# Tuning a minibinder against a methionine synthase activation domain

The target is the activation domain of vitamin B12 dependent methionine synthase from Eubacteriales.

Target sequence: MERRKPAAIDRATALRYMGASGWTPDAATAVLLDKAEQTVLTAAAPRAVYRRLPRTALPLENCGSDLTRHLQGCDEVLLLAATLGAEVDKLLRRMELTDIALAAAADALASVLLEQVCDELENEIRAQIEAQGVFMTGRYAPGYGDCPLELNDALCLAADTVRGCGLAVTPQHLLTPRKSTTAILGIADHPVTGTRAGCATCHLKETCSFRKRGTTCFTQD

Starting binder: MDEVLSETESDLPTAAGPRRVRHVRELPDARGRIVESYDVLDAADRVLASARLSSPQSFPPRARESYGGITLMELIRRAEALQR

The two are predicted to dock like this:
């Protein structure tokens, strides 16, 4: 399923991804970011799939306590998968060979773009299902917290991500194209407490520069 | 190094002139983390500064900030300070 491509990438978030939260770019960095953004937006072809299923349709019982807590009280799940497509991967590989600073900026901007695509899709789905009197948690990705990365195999099979958006799982349980993501969201008939995987469940919490500065890597507004 | 995904060298402009940066992306670890290293080299191939980063692929993109390009910028700034 093709997704709307945002007209711009949130640079403040990209700077946070680069460890530069609150930093005002100088003129040379602003030019670098302009070039990286334009090139990423040109190459990106966002696609996504989602599928609502009973919670029992996936092997979730052995996928860690963090996911279990995230899905507390939910009888259904939403599987979500999104990708920017293979052309972004090719672009990033070319940049790494020719201009490492540009490649690093483009990598961060591509990650932010993918997040914007997922946020827009999630918001659309939430509006539809909450109008029906049900509630949806935030996104929880395989490999987060104590959740095994191997859950990607079952998620992608159940959502048919290969046919739906050209997203496949490697033998190492990684996603290809690389600028891709998967998530599980819980659905319940009552208000839920599972928010987007946060700092308490982040496997980077001991080394995270956002936590050291008393902030988060995600937009709260 | 037969077990890397990629190894490249690039020049990065700095106030003290171009610096050679060697970037290595290793095979994923058991948790699916991609390990990357950046070495800033002098003319004699000595390492002036080094960073090693690890980033998961299958988490929300926003959780990658500590492993991105600003780390390269910090590495270059550190190398410049050591030469002053």
């Amino acid at each position: 399923m093709e997704r709307r491509k945002p007209a711009a990438i949130d640079r403040a978030t990209a700077l946070r991804y680069m460890g530069a939260s609150g930093w005002t770019p100088d003129a040379a960095t602003a030019v670098l970011l302009d070039k990286a953004e334009q090139t990423v937006l040109t190459a990106a072809a966002p696609r996504a799939v989602y599928r609502r299923l009973p919670r029992t349709a996936l092997p979730l019982e052995n996928c860690g306590s963090d996911l279990t807590r995230h899905l507390q009280g939910c009888d259904e799940v939403l599987l979500l998968a999104a990708t920017l497509g293979a052309e972004v991967d090719k672009l990033l590989r070319r940049m790494e060979l020719t201009d490492i600073a540009l490649a690093a900026a483009a990598d961060a901007l591509a990650s932010v773009l993918l997040e914007q695509v997922c946020d827009e899709l999630e918001n659309e789905i939430r509006a539809q299902i909450e109008a029906q009197g049900v509630f949806m948690t935030g996104r929880y990705a395989p490999g987060y917290g104590d959740c095994p990365l191997e859950l990607n195999d079952a998620l992608c099979l159940a959502a048919d991500t290969v046919r739906g958006c050209g997203l496949a799982v490697t033998p190492q349980h990684l996603l290809t194209p690389r600028k891709s993501t998967t998530a599980i969201l819980g659905i319940a008939d009552h208000p839920v407490t599972g928010t987007r995987a946060g700092c308490a469940t982040c496997h980077l919490k001991e080394t995270c520069s956002f936590r050291k500065r008393g902030t988060t890597c995600f937009t709260q507004d | 190094m037969d077990e890397v995904l990629s190894e490249t060298e690039s020049d990065l402009p700095t106030a003290a002139g171009p610096r050679r940066v060697r970037h290595v992306r290793e095979l994923p670890d058991a948790r699916g983390r991609i390990v990357e290293s950046y070495d800033v080299l002098d003319a004699a191939d000595r390492v002036l500064a080094s960073a090693r980063l690890s980033s998961p692929q299958s988490f929300p993109p926003r959780a990658r900030e500590s492993y991105g390009g600003i780390t390269l910028m910090e590495l270059i700034r550190r190398a410049e300070a050591l030469q002053r």

The structures and binding outcomes here are all predictions, with no experimental measurements behind them.

## The binder's loops and first strand

With p.Ile70Glu, predicted affinity stays about the same. This swaps a hydrophobic loop residue for an acidic one, but neither version can be placed reliably on the target, so there are no contacts to interpret. The starting design stays.

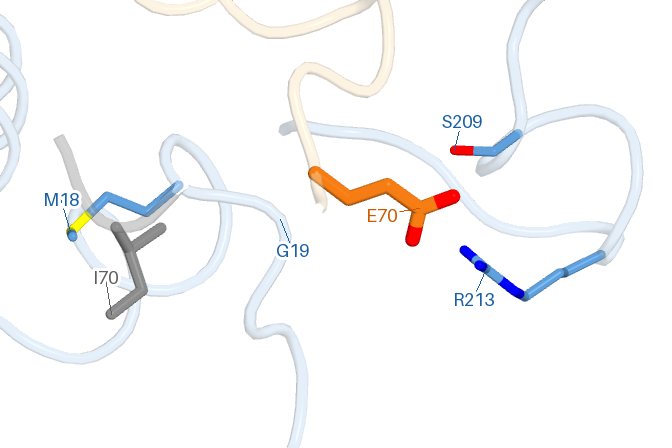
Change p.Ile70Glu (old side chain gray, new one orange) with target Met18, Gly19, Ser209 and Arg213 in blue, the old binder overlaid on the new pose. Throughout, dashed lines are the polar contacts of just the one model drawn; the description keeps to bonds found in a majority of the models.

The loop change p.Gln57Gly makes the modelled interaction weaker. Glycine removes a side chain capable of hydrogen bonding and loosens the backbone. Either could matter, though with both poses uncertain the cause remains open. The binder keeps Gln57.

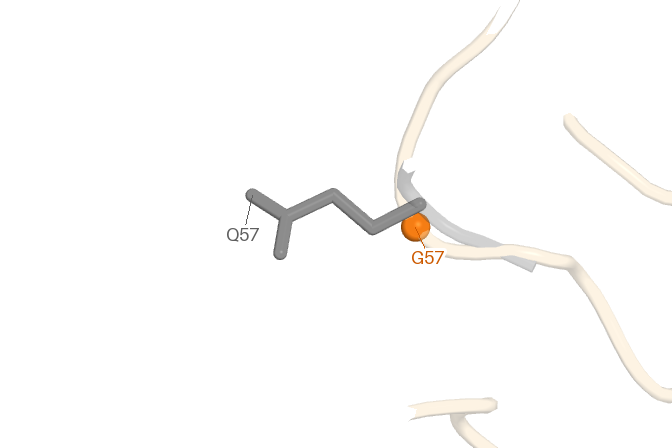
Change p.Gln57Gly, with the old binder overlaid on the new pose and no target residue near enough to draw.

In the first strand, p.Thr8Trp lowers predicted affinity. A small, β-branched residue well suited to strands gives way to a bulky indole. Again there is no dependable pose to explain the result, and the change is dropped.

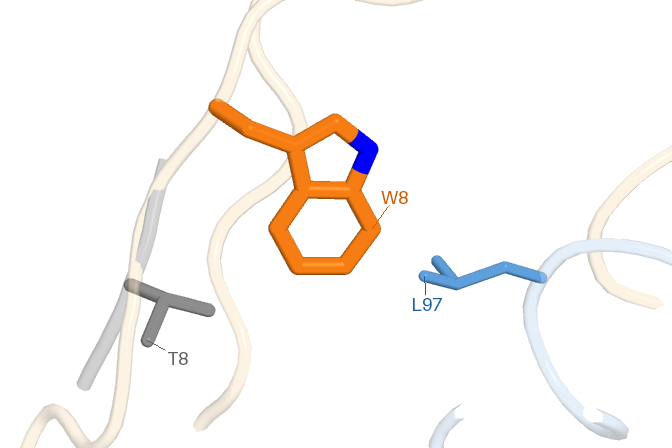
Change p.Thr8Trp beside target Leu97, with the old binder overlaid on the new pose.

Next is p.Phe59Gly, in a loop, and the modelled interaction gets stronger. The binder now has a credible pose, in which its Gly59 backbone hydrogen bonds to target Thr181. Removing the ring may let the loop approach more closely, or glycine may permit a backbone shape that phenylalanine disfavors. This mutant becomes the best design so far.

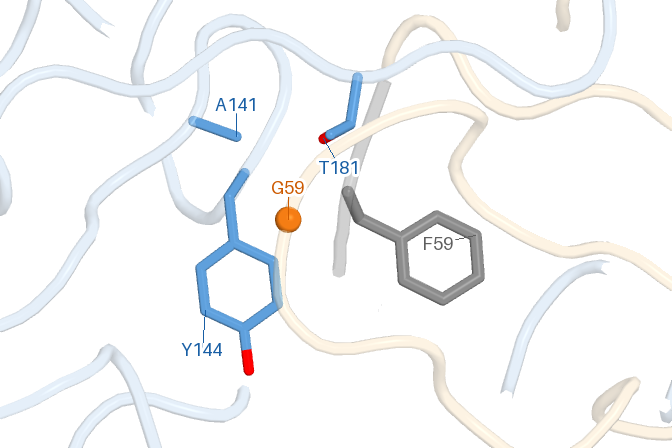
Change p.Phe59Gly with target Ala141, Tyr144 and Thr181.

## Side chains on the binder's strands

On that background, p.Thr8Phe gives far lower predicted affinity. Binder Thr8 rests against target Leu97, whereas the mutant has no reliable placement. Phenylalanine next to leucine sounds attractive, but both aromatics tried here have done worse than threonine, which suggests that the position needs something compact. Thr8 stays.

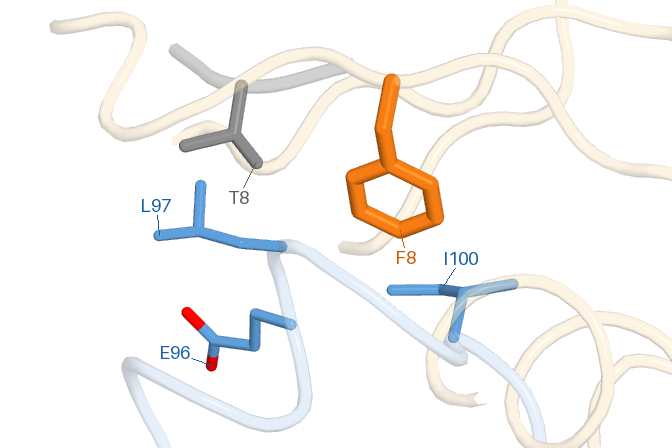
Change p.Thr8Phe near target Glu96, Leu97 and Ile100, with the mutant overlaid on the earlier design's pose.

With p.Tyr38Arg, in the third strand, the modelled interaction becomes much weaker. The tyrosine lies against target Ile100, and with arginine the pose becomes uncertain. An aromatic ring offers isoleucine a broad nonpolar face that a flexible, charged chain probably cannot match. The tyrosine is retained.

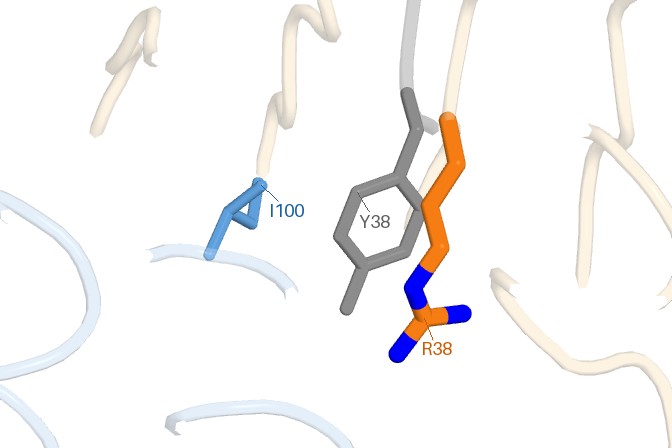
Change p.Tyr38Arg beside target Ile100.

In the fifth strand, p.Ser66Phe gives far higher predicted affinity. Serine makes no consistent contact, while phenylalanine lies across target Tyr17, Met18 and Gly19. Other contacts appear too: the binder's Gly59 backbone hydrogen bonds to target Tyr17, its Pro61 meets target Arg16, and its Met73 reaches target Thr29. Binder His23 loses its packing against target Glu96.

The likely explanation is that the ring covers nonpolar surface that serine leaves unused and helps seat the neighboring residues. Phe66 joins Gly59 in the best design so far.

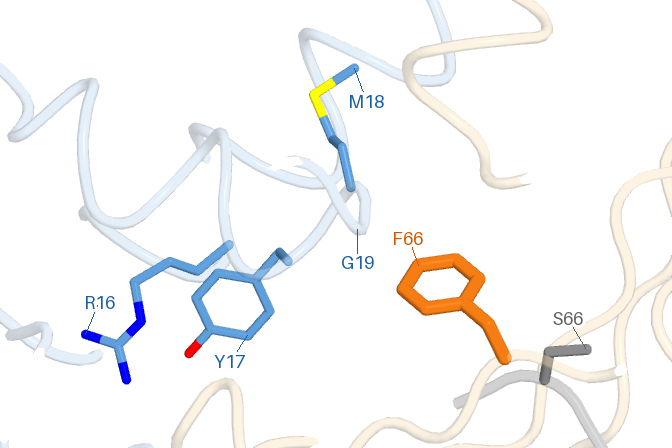
Change p.Ser66Phe with target Arg16, Tyr17, Met18 and Gly19.

## Polar side chains in the binder's loops

The change p.Arg64Trp weakens the modelled interaction. Binder Arg64 sits against target Tyr17, hydrogen bonds to its backbone and forms a salt bridge with target Asp107. Tryptophan preserves the Tyr17 contacts and adds packing with target Met18, Gly19 and Phe210, but it cannot supply the charge.

Among other rearrangements, binder Gly59 loses its bond to target Tyr17, and binder Ser58 trades its bond to target Thr181 for one to the Thr182 backbone. The extra packing apparently does not repay the lost salt bridge and disturbed loop, so Arg64 stays.

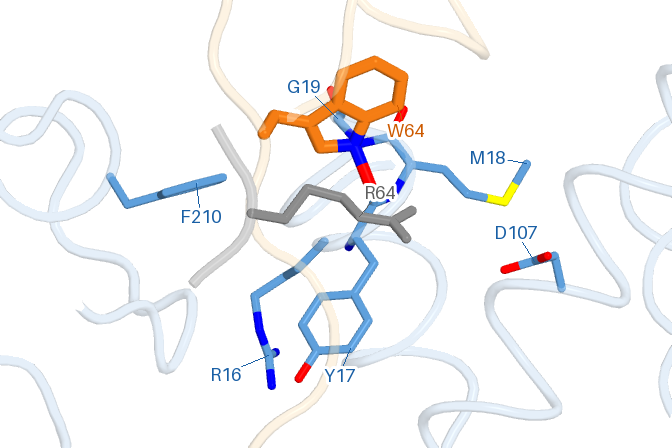
Change p.Arg64Trp with target Tyr17, Met18, Gly19, Asp107 and Phe210.

For p.Gln57Ile, predicted affinity is much lower. The glutamine nestles against target Leu174 and Leu175 and hydrogen bonds to the target backbone at Leu175 and Arg178. Isoleucine touches target Leu149 and Leu174 but makes none of those bonds. Binder Ser58 also loses its backbone bond to target Tyr144, although some new packing appears elsewhere.

The leucines make this site look hydrophobic, yet its backbone seems to need a polar partner. Gln57 is kept.

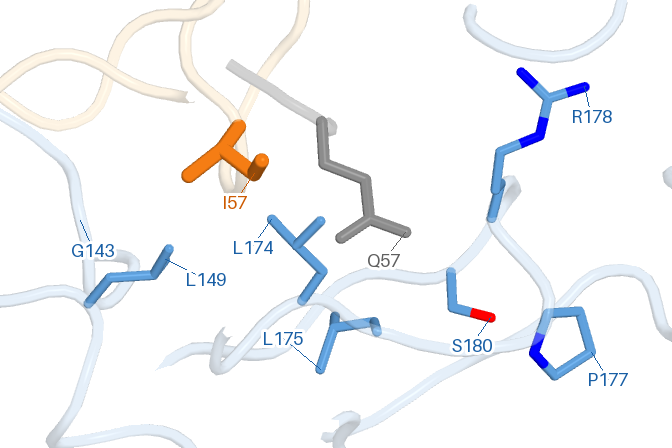
Change p.Gln57Ile among target Leu149, Leu174, Leu175 and Arg178.

After p.Arg31Met, the modelled interaction is about as strong as before. Arginine only grazes target Gly143, Gly145, Asp146 and Leu149, while methionine settles against target Asp146 and Cys147. Elsewhere, binder Leu12 picks up target Ala101, among other gains, but binder Met73 and Ile76 lose target Thr29 and Met18, respectively. These differences may simply cancel, and the change is not carried forward.

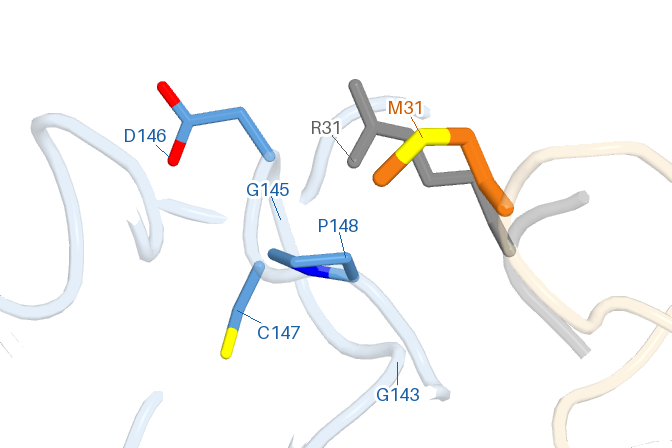
Change p.Arg31Met with target Gly143, Gly145, Asp146 and Cys147.

With p.Arg62Ala, predicted affinity is higher. Arginine lies against target Cys217 and Phe218, and alanine keeps only the Phe218 contact, so the contacts alone do not explain the gain. Perhaps a methyl group serves this nonpolar spot without the cost of immobilizing and partly desolvating a long, charged chain. The best design so far now carries Gly59, Ala62 and Phe66.

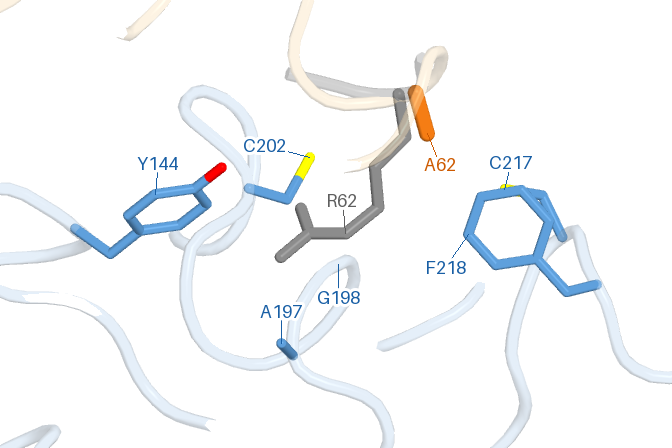
Change p.Arg62Ala with target Tyr144, Cys202, Cys217 and Phe218.

Back at binder position 57, p.Gln57Tyr makes the modelled interaction far weaker. Tyrosine contacts target Leu174 and Arg178 and has a backbone hydrogen bond to Arg178, but glutamine's packing and bond with target Leu175 are gone. The pose shifts, and binder Pro56 and Ser58 lose their contacts with target Tyr144.

Even a new salt bridge from binder Glu36 to target Arg178 does not compensate. Glycine, isoleucine and tyrosine have all fared worse, suggesting that glutamine's reach and amide group both matter. It stays in place.

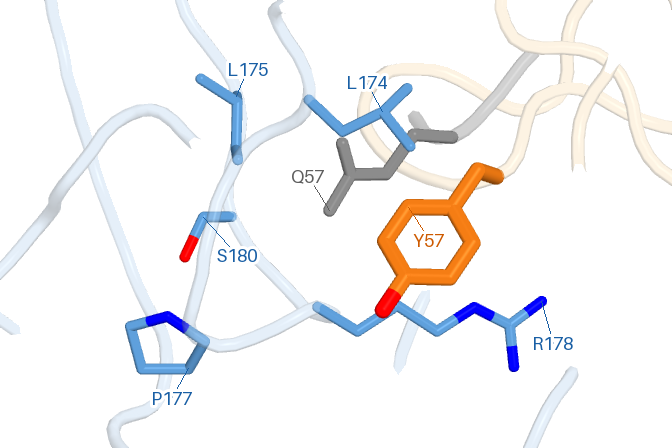
Change p.Gln57Tyr with target Leu174, Leu175, Pro177 and Arg178.

## The second strand, the helix and the loop at position 59

In the second strand, p.Arg25Trp sharply lowers predicted affinity. Binder Arg25 is close to target Arg178, a pairing of like charges, and tryptophan replaces that with packing against the same residue. However, the pose moves. Despite new hydrogen bonds elsewhere, binder His23 leaves target Ile100, binder Pro61 leaves target Thr13, and binder Gly59 loses its bond to target Tyr17.

Accommodating the large ring probably costs more than relieving the repulsion gains. Arg25 is retained.

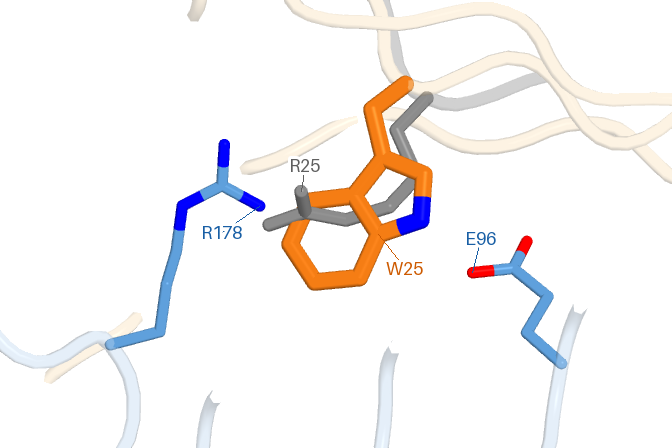
Change p.Arg25Trp with target Glu96 and Arg178.

The helix change p.Met73Arg leaves the modelled interaction weaker. Methionine fits against target Met18, Ala20, Trp23 and Thr29. Arginine preserves the backbone-to-backbone hydrogen bond with Met18 and still touches Ala20 and Trp23, but gives up the packing with Met18 and Thr29.

The helix gains contacts with target Ala28 and Leu32, while binder Leu12 and Pro61 lose theirs with target Ile100 and Arg16, respectively. The largely nonpolar site presumably suits an uncharged chain better, and Met73 stays.

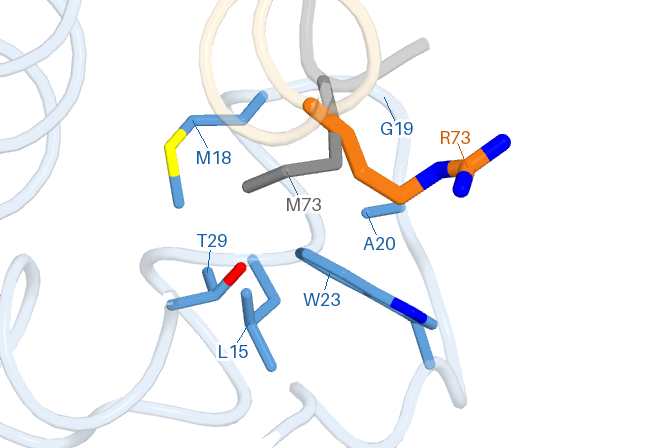
Change p.Met73Arg among target Met18, Ala20, Trp23 and Thr29.

With p.Gly59Phe, which restores the starting residue, predicted affinity is lower. The ring finds target Glu115 and Arg196, but glycine's backbone bond to target Tyr17 disappears, and binder Pro61 loses target Thr13 and Arg16. A new contact between binder Leu5 and target Leu174 does not make up for this. The result supports the idea that glycine lets the loop seat closely, and Gly59 is kept.

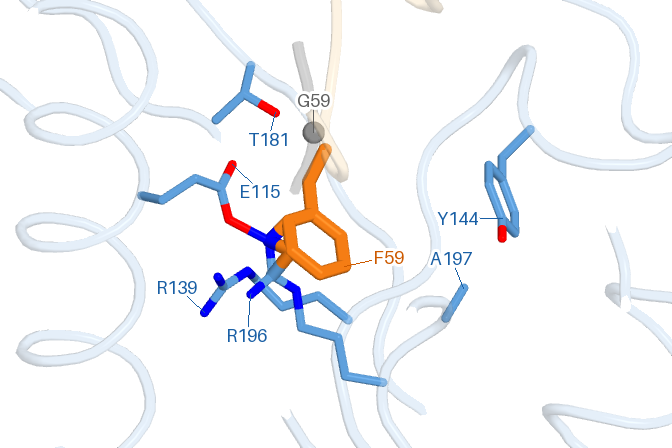
Change p.Gly59Phe with target Glu115, Tyr144, Thr181 and Arg196.

## The whole interface

The best design overall is p.Phe59Gly+p.Arg62Ala+p.Ser66Phe. Its predicted affinity is far higher than that of the starting binder, and its interface is modelled with confidence.

Final binder: MDEVLSETESDLPTAAGPRRVRHVRELPDARGRIVESYDVLDAADRVLASARLSSPQSGPPAAREFYGGITLMELIRRAEALQR

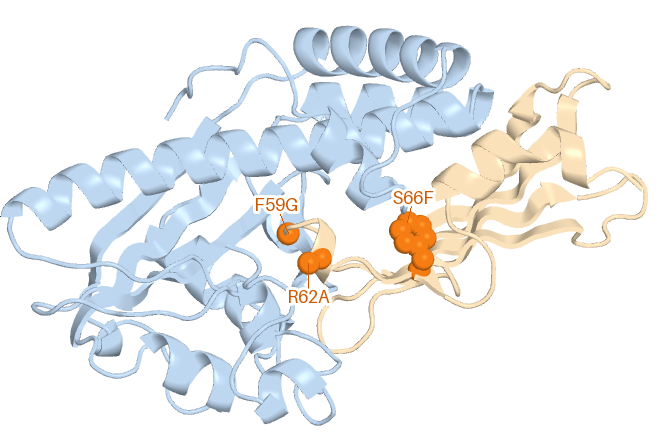
The final complex, with the target pale blue, the binder pale orange and the side chains that differ from the start shown as orange spheres.

The predictions favor nonpolar cover for the target surface from Tyr17 to Trp23. That means an aromatic ring at binder position 66 and methionine rather than arginine at 73, with binder Pro61 and Leu72 packing alongside. Binder Arg64 adds a positive charge opposite target Asp107, which appears more useful than extra aromatic bulk.

In the binder loop spanning positions 56 to 64, the models favor hydrogen bonding and small side chains at selected spots. Binder Gln57 engages the target backbone at Leu175 and Arg178, and binder Ser58 bonds to target Tyr144 and Thr181. Glycine is preferred at binder position 59, and alanine at 62, next to target Phe218.

On the strands, the predictions favor a compact threonine at binder position 8 against target Leu97 and tyrosine at 38 against target Ile100, which binder Leu12, Val21 and His23 also contact. Position 31 tolerates either arginine or methionine. In the binder, they argue against replacing Gln57, putting arginine at 38 or 73, and adding large rings at 8, 25, 59 or 64, even where the ring makes new contacts of its own.